Substitutions in a minibinder against a thioesterase domain-containing protein

The target was a thioesterase domain-containing protein from Alphaproteobacteria.

Target sequence: MKLGEFTLPISISFGHCDPAAIVFYPNYFRWFDRCFHTFLAERAGGHKAICAQLGAKGIGLIDVKANFPSPAVEGDEMSLVLSIEKWSDKTLTLGYEGKVGDRVVVSGSEIRGLFIQKDGRMRAGEMAPLRALLDPLP

Starting binder sequence: GYIRIRLTNNPDDDEDDEDDEDREVVQFPADGFSDEMARLALRALELAALEFPKAKSVTITVKPDLDDD

This is the structural model for those sequences.
């Protein structure tokens, strides 16, 4: 297991699919978010606990992109891999790749910020304390 | 803040034109913190996907009300 990587297995069911019998693509973004929150739970106690520790209101979405190179269907087992791609002073960039076997069904990225309320105003917080929790040195 | 959703057409579609264009499907003002904004963005994407079931790519921008940058 790589320290900056996390895999979430997803079983694709009938209810995830549209009338053309392929995954309704907004569900991939739901799965990205679930993957990130599961990663937080596994590494650092979860979103709520992390925010309380850092004095933050949230580790919030700023931008998300996805491409759908190949469809996925009911009965597929997707391995969704989250990777930490970049730490900037005030943002975290995450990559996502979902595979059914060797076939890539979704590829995407998220940029997230740390939202801190200070003096009645919402500000972007520094990433270094969050990095220490999620991507520590061995 | 605001939420913006952009889509790119499916390249396998008969819309074989050189304007494989990003379309801004929706942009609307939105207030809230990260969880509320994310839920609203997903809800908006689900509605857009009913009108545009074939998308090559999707970009969602969530611009919160931040005091500085």

All structures and binding effects described here were computed, and none was measured.

Mutant 1. The substitution was P to Y at position 53, in a binder loop where proline only grazed target Y25. Predicted binding was weaker than for the starting design, which stayed the parent. The tyrosine merely brushed target D18 and Y25, although binder L7 now met Y25 and binder S57 hydrogen-bonded to target N67. Proline's value probably lay in shaping the loop.

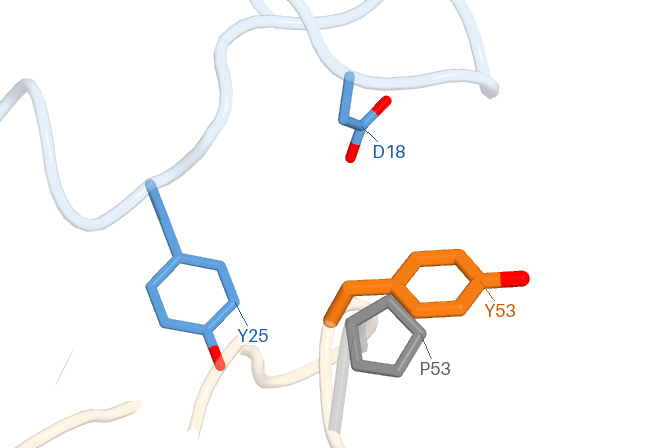
P to Y at position 53 with target D18 and Y25, showing the old side chain in gray, the new one in orange and target residues in blue. Only one of the repeated predictions is pictured each time, with dashes for its possible hydrogen bonds; the text follows the consensus of the predictions, so the two can differ.

Mutant 2. In the binder's first helix, A went to Q at position 38, where alanine had made no lasting target contact. Computed binding went up, and this mutant became the parent. The glutamine hydrogen-bonded to target D33 and lay against target L61, so its length and polar tip likely put unused surface to work. The binder's L7 and S57 contacts from mutant 1 also appeared.

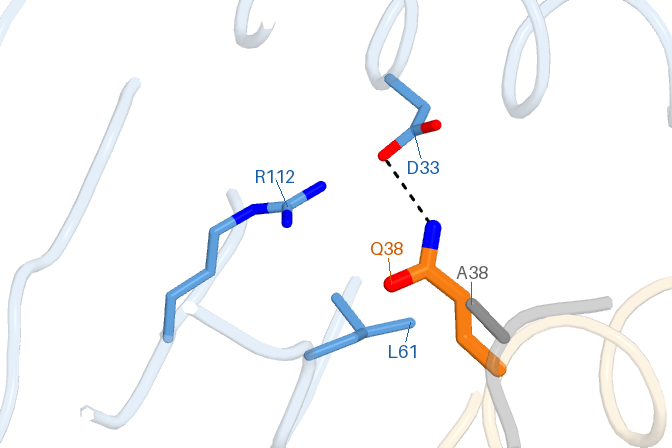
A to Q at position 38, with target D33, L61 and R112.

Mutant 3. I to A at position 60 shortened a residue in the binder's third strand that rested on target F29 and V64. Predicted affinity was about the same, and the parent was kept. Alanine lost both side-chain contacts but retained the backbone hydrogen bond to V64, suggesting that strand pairing mattered more here than side-chain bulk.

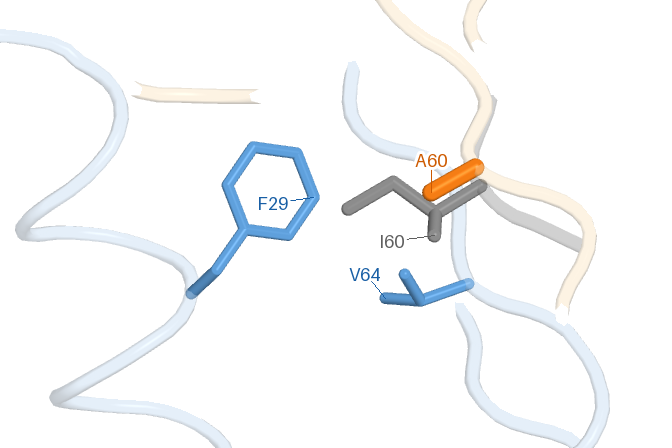
I to A at position 60, with target F29 and V64.

Mutant 4. On the same strand, K became F at position 56, whose backbone was hydrogen-bonded to that of target F68. The calculation disfavored this substitution. The backbone bond survived, but the ring found no steady packing of its own, and the contacts did not explain the drop.

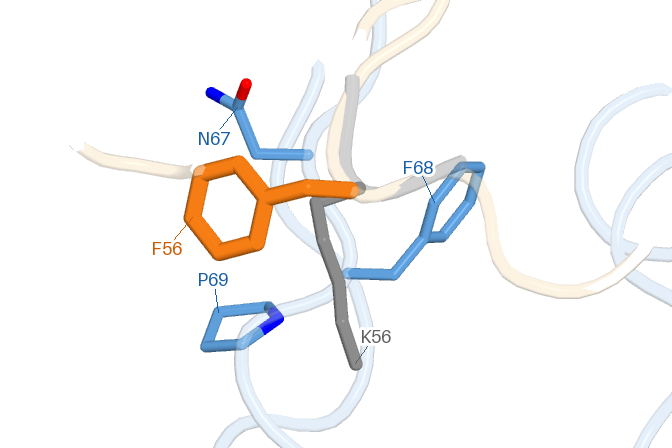
K to F at position 56, with target N67, F68 and P69.

Mutant 5. P to S at position 53 replaced the loop proline that lightly touched target Y25. Predicted affinity was much lower than the parent's. Serine made the same faint contact. Since tyrosine had also cost predicted affinity here, the likely cause was losing the proline ring, which restricts the backbone and may have held the loop in place.

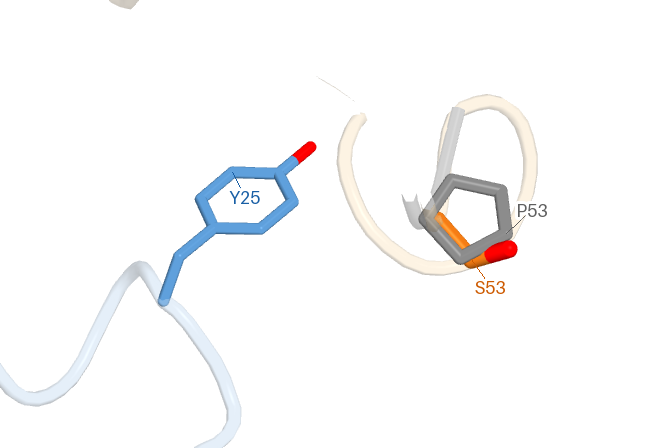
P to S at position 53, beside target Y25.

Mutant 6. Further along that loop, A was changed to P at position 55, where alanine sat against target Y25. Computed binding hardly moved, so alanine stayed. Proline kept the contact, while binder L45 gained one with Y25 and binder L7 lost its own. A compact, nonpolar ring apparently fitted the available space.

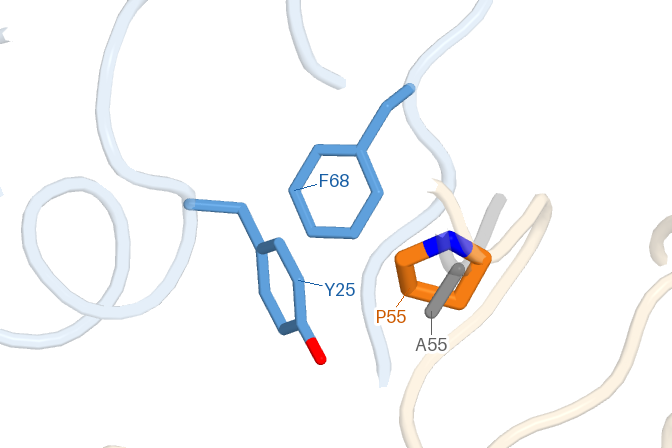
A to P at position 55, with target Y25 and F68.

Mutant 7. A to L at position 49 enlarged a helix residue nestled among target F24, Y25 and P26. Predicted binding was far weaker. Leucine reached only P26, and target Y25 lost its contacts with binder L7 and A55 as well as its hydrogen bond to the backbone of binder F52. The extra bulk probably pushed this part of the binder away.

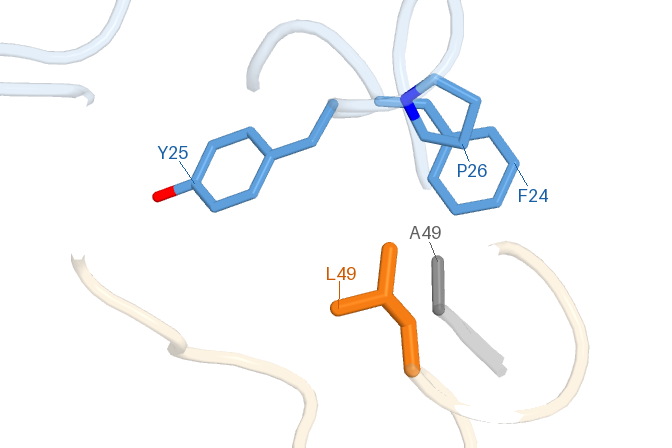
A to L at position 49, with target F24, Y25 and P26.

Mutant 8. K was replaced by Y at position 56, the strand residue paired through its backbone with target F68. Computed binding went down. The pairing persisted, while binder S57 went from hydrogen bonding with target N67 to simply touching it. With both aromatics disfavored, this site may have preferred a flexible, charged side chain, though lysine's had no evident partner.

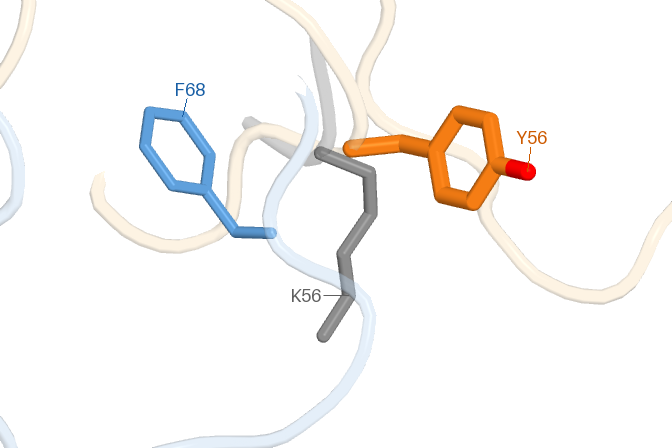
K to Y at position 56, beside target F68.

Mutant 9. The substitution was V to R at position 58. This strand valine packed against target Y25, F29 and F68 and shared a backbone hydrogen bond with target A66. The calculation strongly disfavored the mutant. It yielded no reliable bound structure, so new contacts could not be read, but a long, charged side chain plausibly could not settle among those aromatic rings.

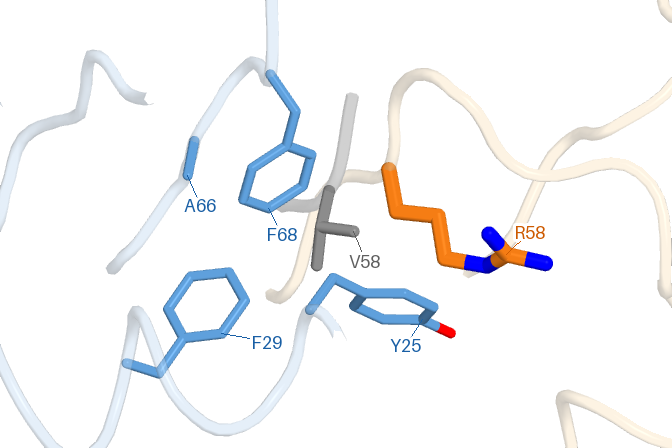
V to R at position 58, with target Y25, F29, A66 and F68.

Mutant 10. V to E at position 58 exchanged the same valine, in its cluster of target Y25, F29 and F68, for an acid. Predicted affinity was far lower, and the binder's placement was again uncertain. As both charges had fared badly, the cost of burying a charge or a longer side chain seemed more relevant than the sign.

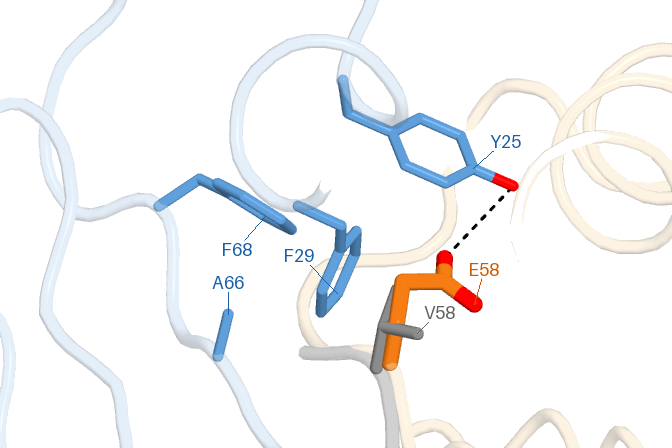
V to E at position 58, with target Y25, F29, A66 and F68.

Mutant 11. V went to M at position 58, keeping a nonpolar residue where valine had met the target's aromatic cluster. Computed binding went down sharply, with no dependable model of the complex. Hydrophobicity alone was evidently insufficient. All three replacements were longer than valine and lacked its strand-favoring beta branch, which pointed to a requirement for size and shape.

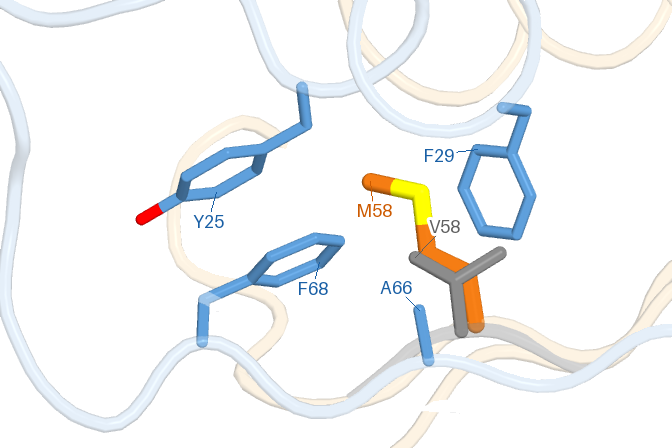
V to M at position 58, with target Y25, F29, A66 and F68.

Mutant 12. A became L at position 55, the loop site that leaned on target Y25. Predicted binding was much weaker, and the binder could not be placed with confidence. Given that proline had been tolerated, leucine was probably too large for the space beside the tyrosine.

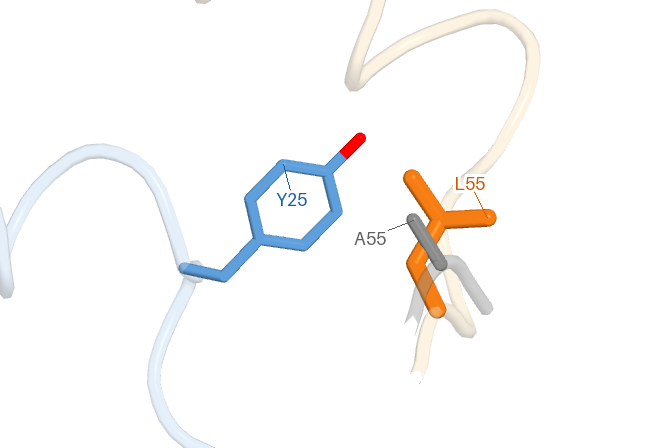
A to L at position 55, beside target Y25.

Mutant 13. E to D at position 46 shortened a helix residue that contacted target F24 and P26 and formed a salt bridge with target R30. Predicted affinity was higher, and the mutant became the parent, carrying both Q38 and D46. Aspartate kept the salt bridge and the F24 contact but left P26, while binder L42 gained contact with target F29. The shorter acid may have let the helix seat more comfortably.

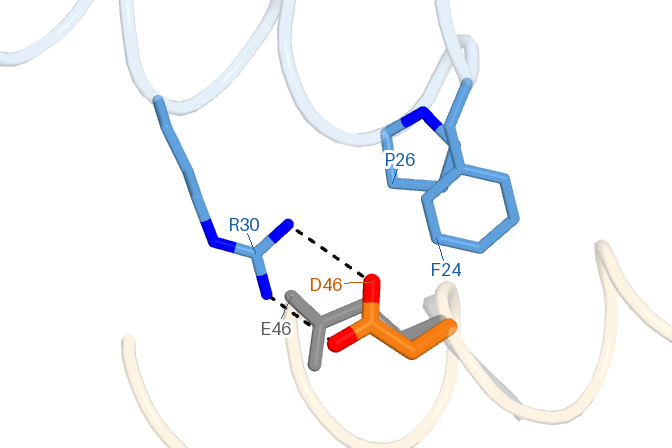
E to D at position 46, with target F24, P26 and R30.

Mutant 14. A was changed to Q at position 49, where the methyl group faced target F24, Y25 and P26. Against the new parent, this was heavily disfavored by the calculation. Glutamine kept those contacts and binder L45 reached Y25, but binder L42 lost target F29 and binder L50 lost target F24. As with leucine, a larger side chain seemed to disturb the surrounding fit.

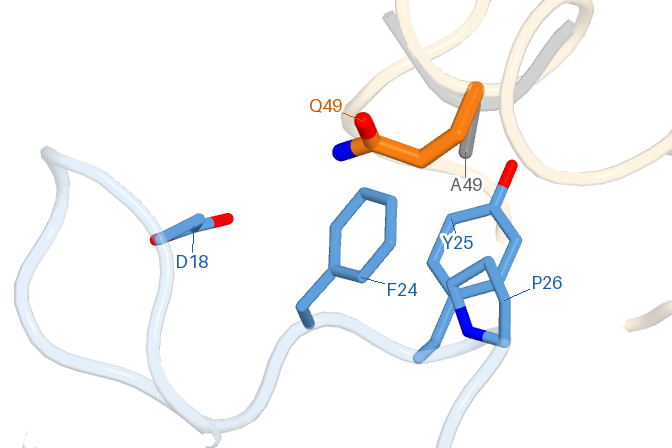
A to Q at position 49, with target D18, F24, Y25 and P26.

Mutant 15. V to I at position 62 altered a strand residue that lay against target L61 and I62 and paired with the latter's backbone. Predicted binding was essentially unchanged, and valine was retained. Isoleucine reproduced all these interactions, so the site appeared to accept a slightly larger beta-branched residue without rewarding it.

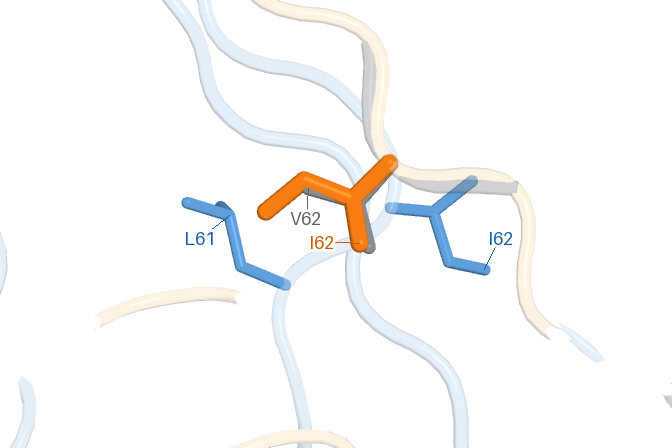
V to I at binder position 62, with target L61 and I62.

Mutant 16. A was replaced by D at position 55, where alanine packed against target Y25. Computed binding went down a long way. Aspartate only skimmed target Y25 and F68, and binder L7 lost Y25. Farther off, binder F33 shifted from target M122 to F115, and binder L66 met target A124. A carboxylate was likely a poor match for this snug aromatic spot.

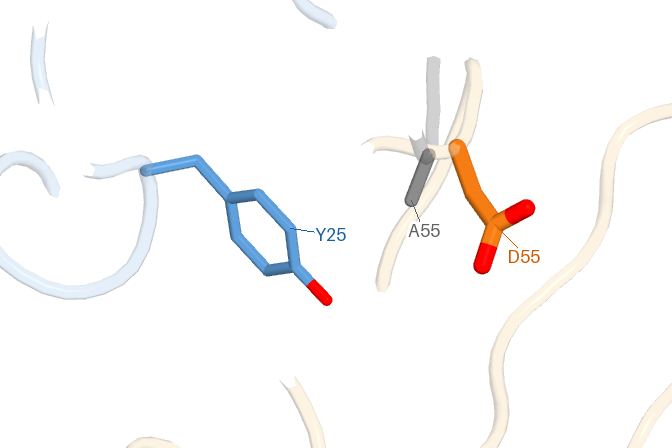
A to D at position 55, beside target Y25.

Mutant 17. In the binder's C-terminal loop, D became L at position 65, which had only a glancing contact with target M122. Predicted affinity was lower. Leucine engaged M122 no better, binder V62 lost target L61, and binder F33 picked up target F115. The substitution may have left a greasy side chain exposed, though the contacts offered no firm explanation.

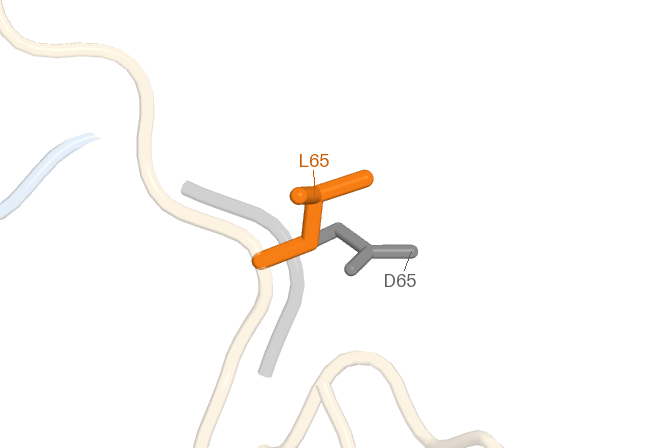
D to L at position 65, with no target residue near enough to draw.

Mutant 18. S to P at position 34 changed the start of the binder's first helix, where serine lightly brushed target G58, I59, G60 and F115. The calculation favored this substitution, and it was carried forward. Proline packed against F115, and neighboring binder F33 gained contact with target Q117. The ring probably offered a better nonpolar surface while steadying the first turn, where helices accommodate proline well.

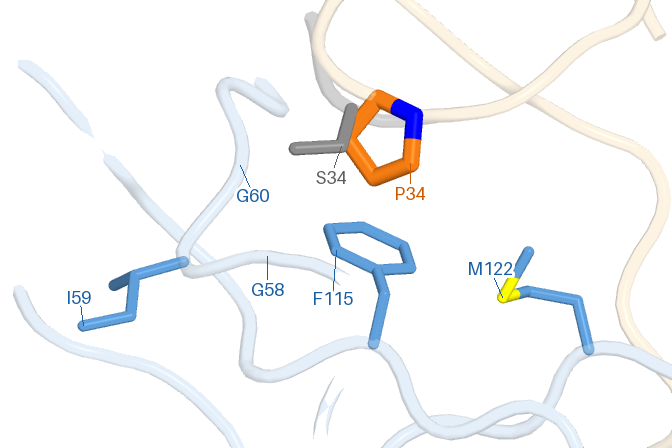
S to P at position 34, with target G58, I59, G60, F115 and M122.

The best design overall was mutant 18, which combined A to Q at position 38, E to D at position 46 and S to P at position 34. Its predicted binding was far stronger than that of the starting design, and its interface was modelled with confidence.

Final binder sequence: GYIRIRLTNNPDDDEDDEDDEDREVVQFPADGFPDEMQRLALRALDLAALEFPKAKSVTITVKPDLDDD

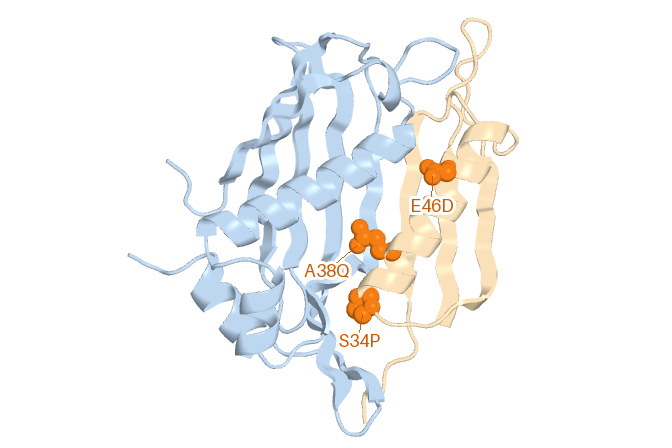
The whole final complex, with the target in pale blue, the binder in pale orange and side chains that differ from the start as orange spheres.

Taken together, the predictions favored a binder that paired a strand with the target's strand and laid a helix over the adjoining surface. Binder positions 56, 58, 60 and 62 made backbone hydrogen bonds to target F68, A66, V64 and I62, respectively. Among their side chains, valine was strongly preferred at 58 and lysine did better than aromatics at 56, whereas 60 tolerated alanine and 62 isoleucine.

Along the helix, the calculation favored proline at 34 against target F115, glutamine at 38 reaching target D33 and L61, and a short acid at 46 facing target R30. Binder F33, L42, L45 and L66 added nonpolar contacts, and binder D67 formed a salt bridge with target R121, but these were never varied.

Around target Y25, the predictions called for compact binder residues: alanine at 49, proline at 53, and alanine or proline at 55. Leucine at 65 was disfavored, but the changes most worth avoiding were extra bulk at 49, serine at 53, a large or acidic residue at 55, and a longer side chain at 58, whether charged or not.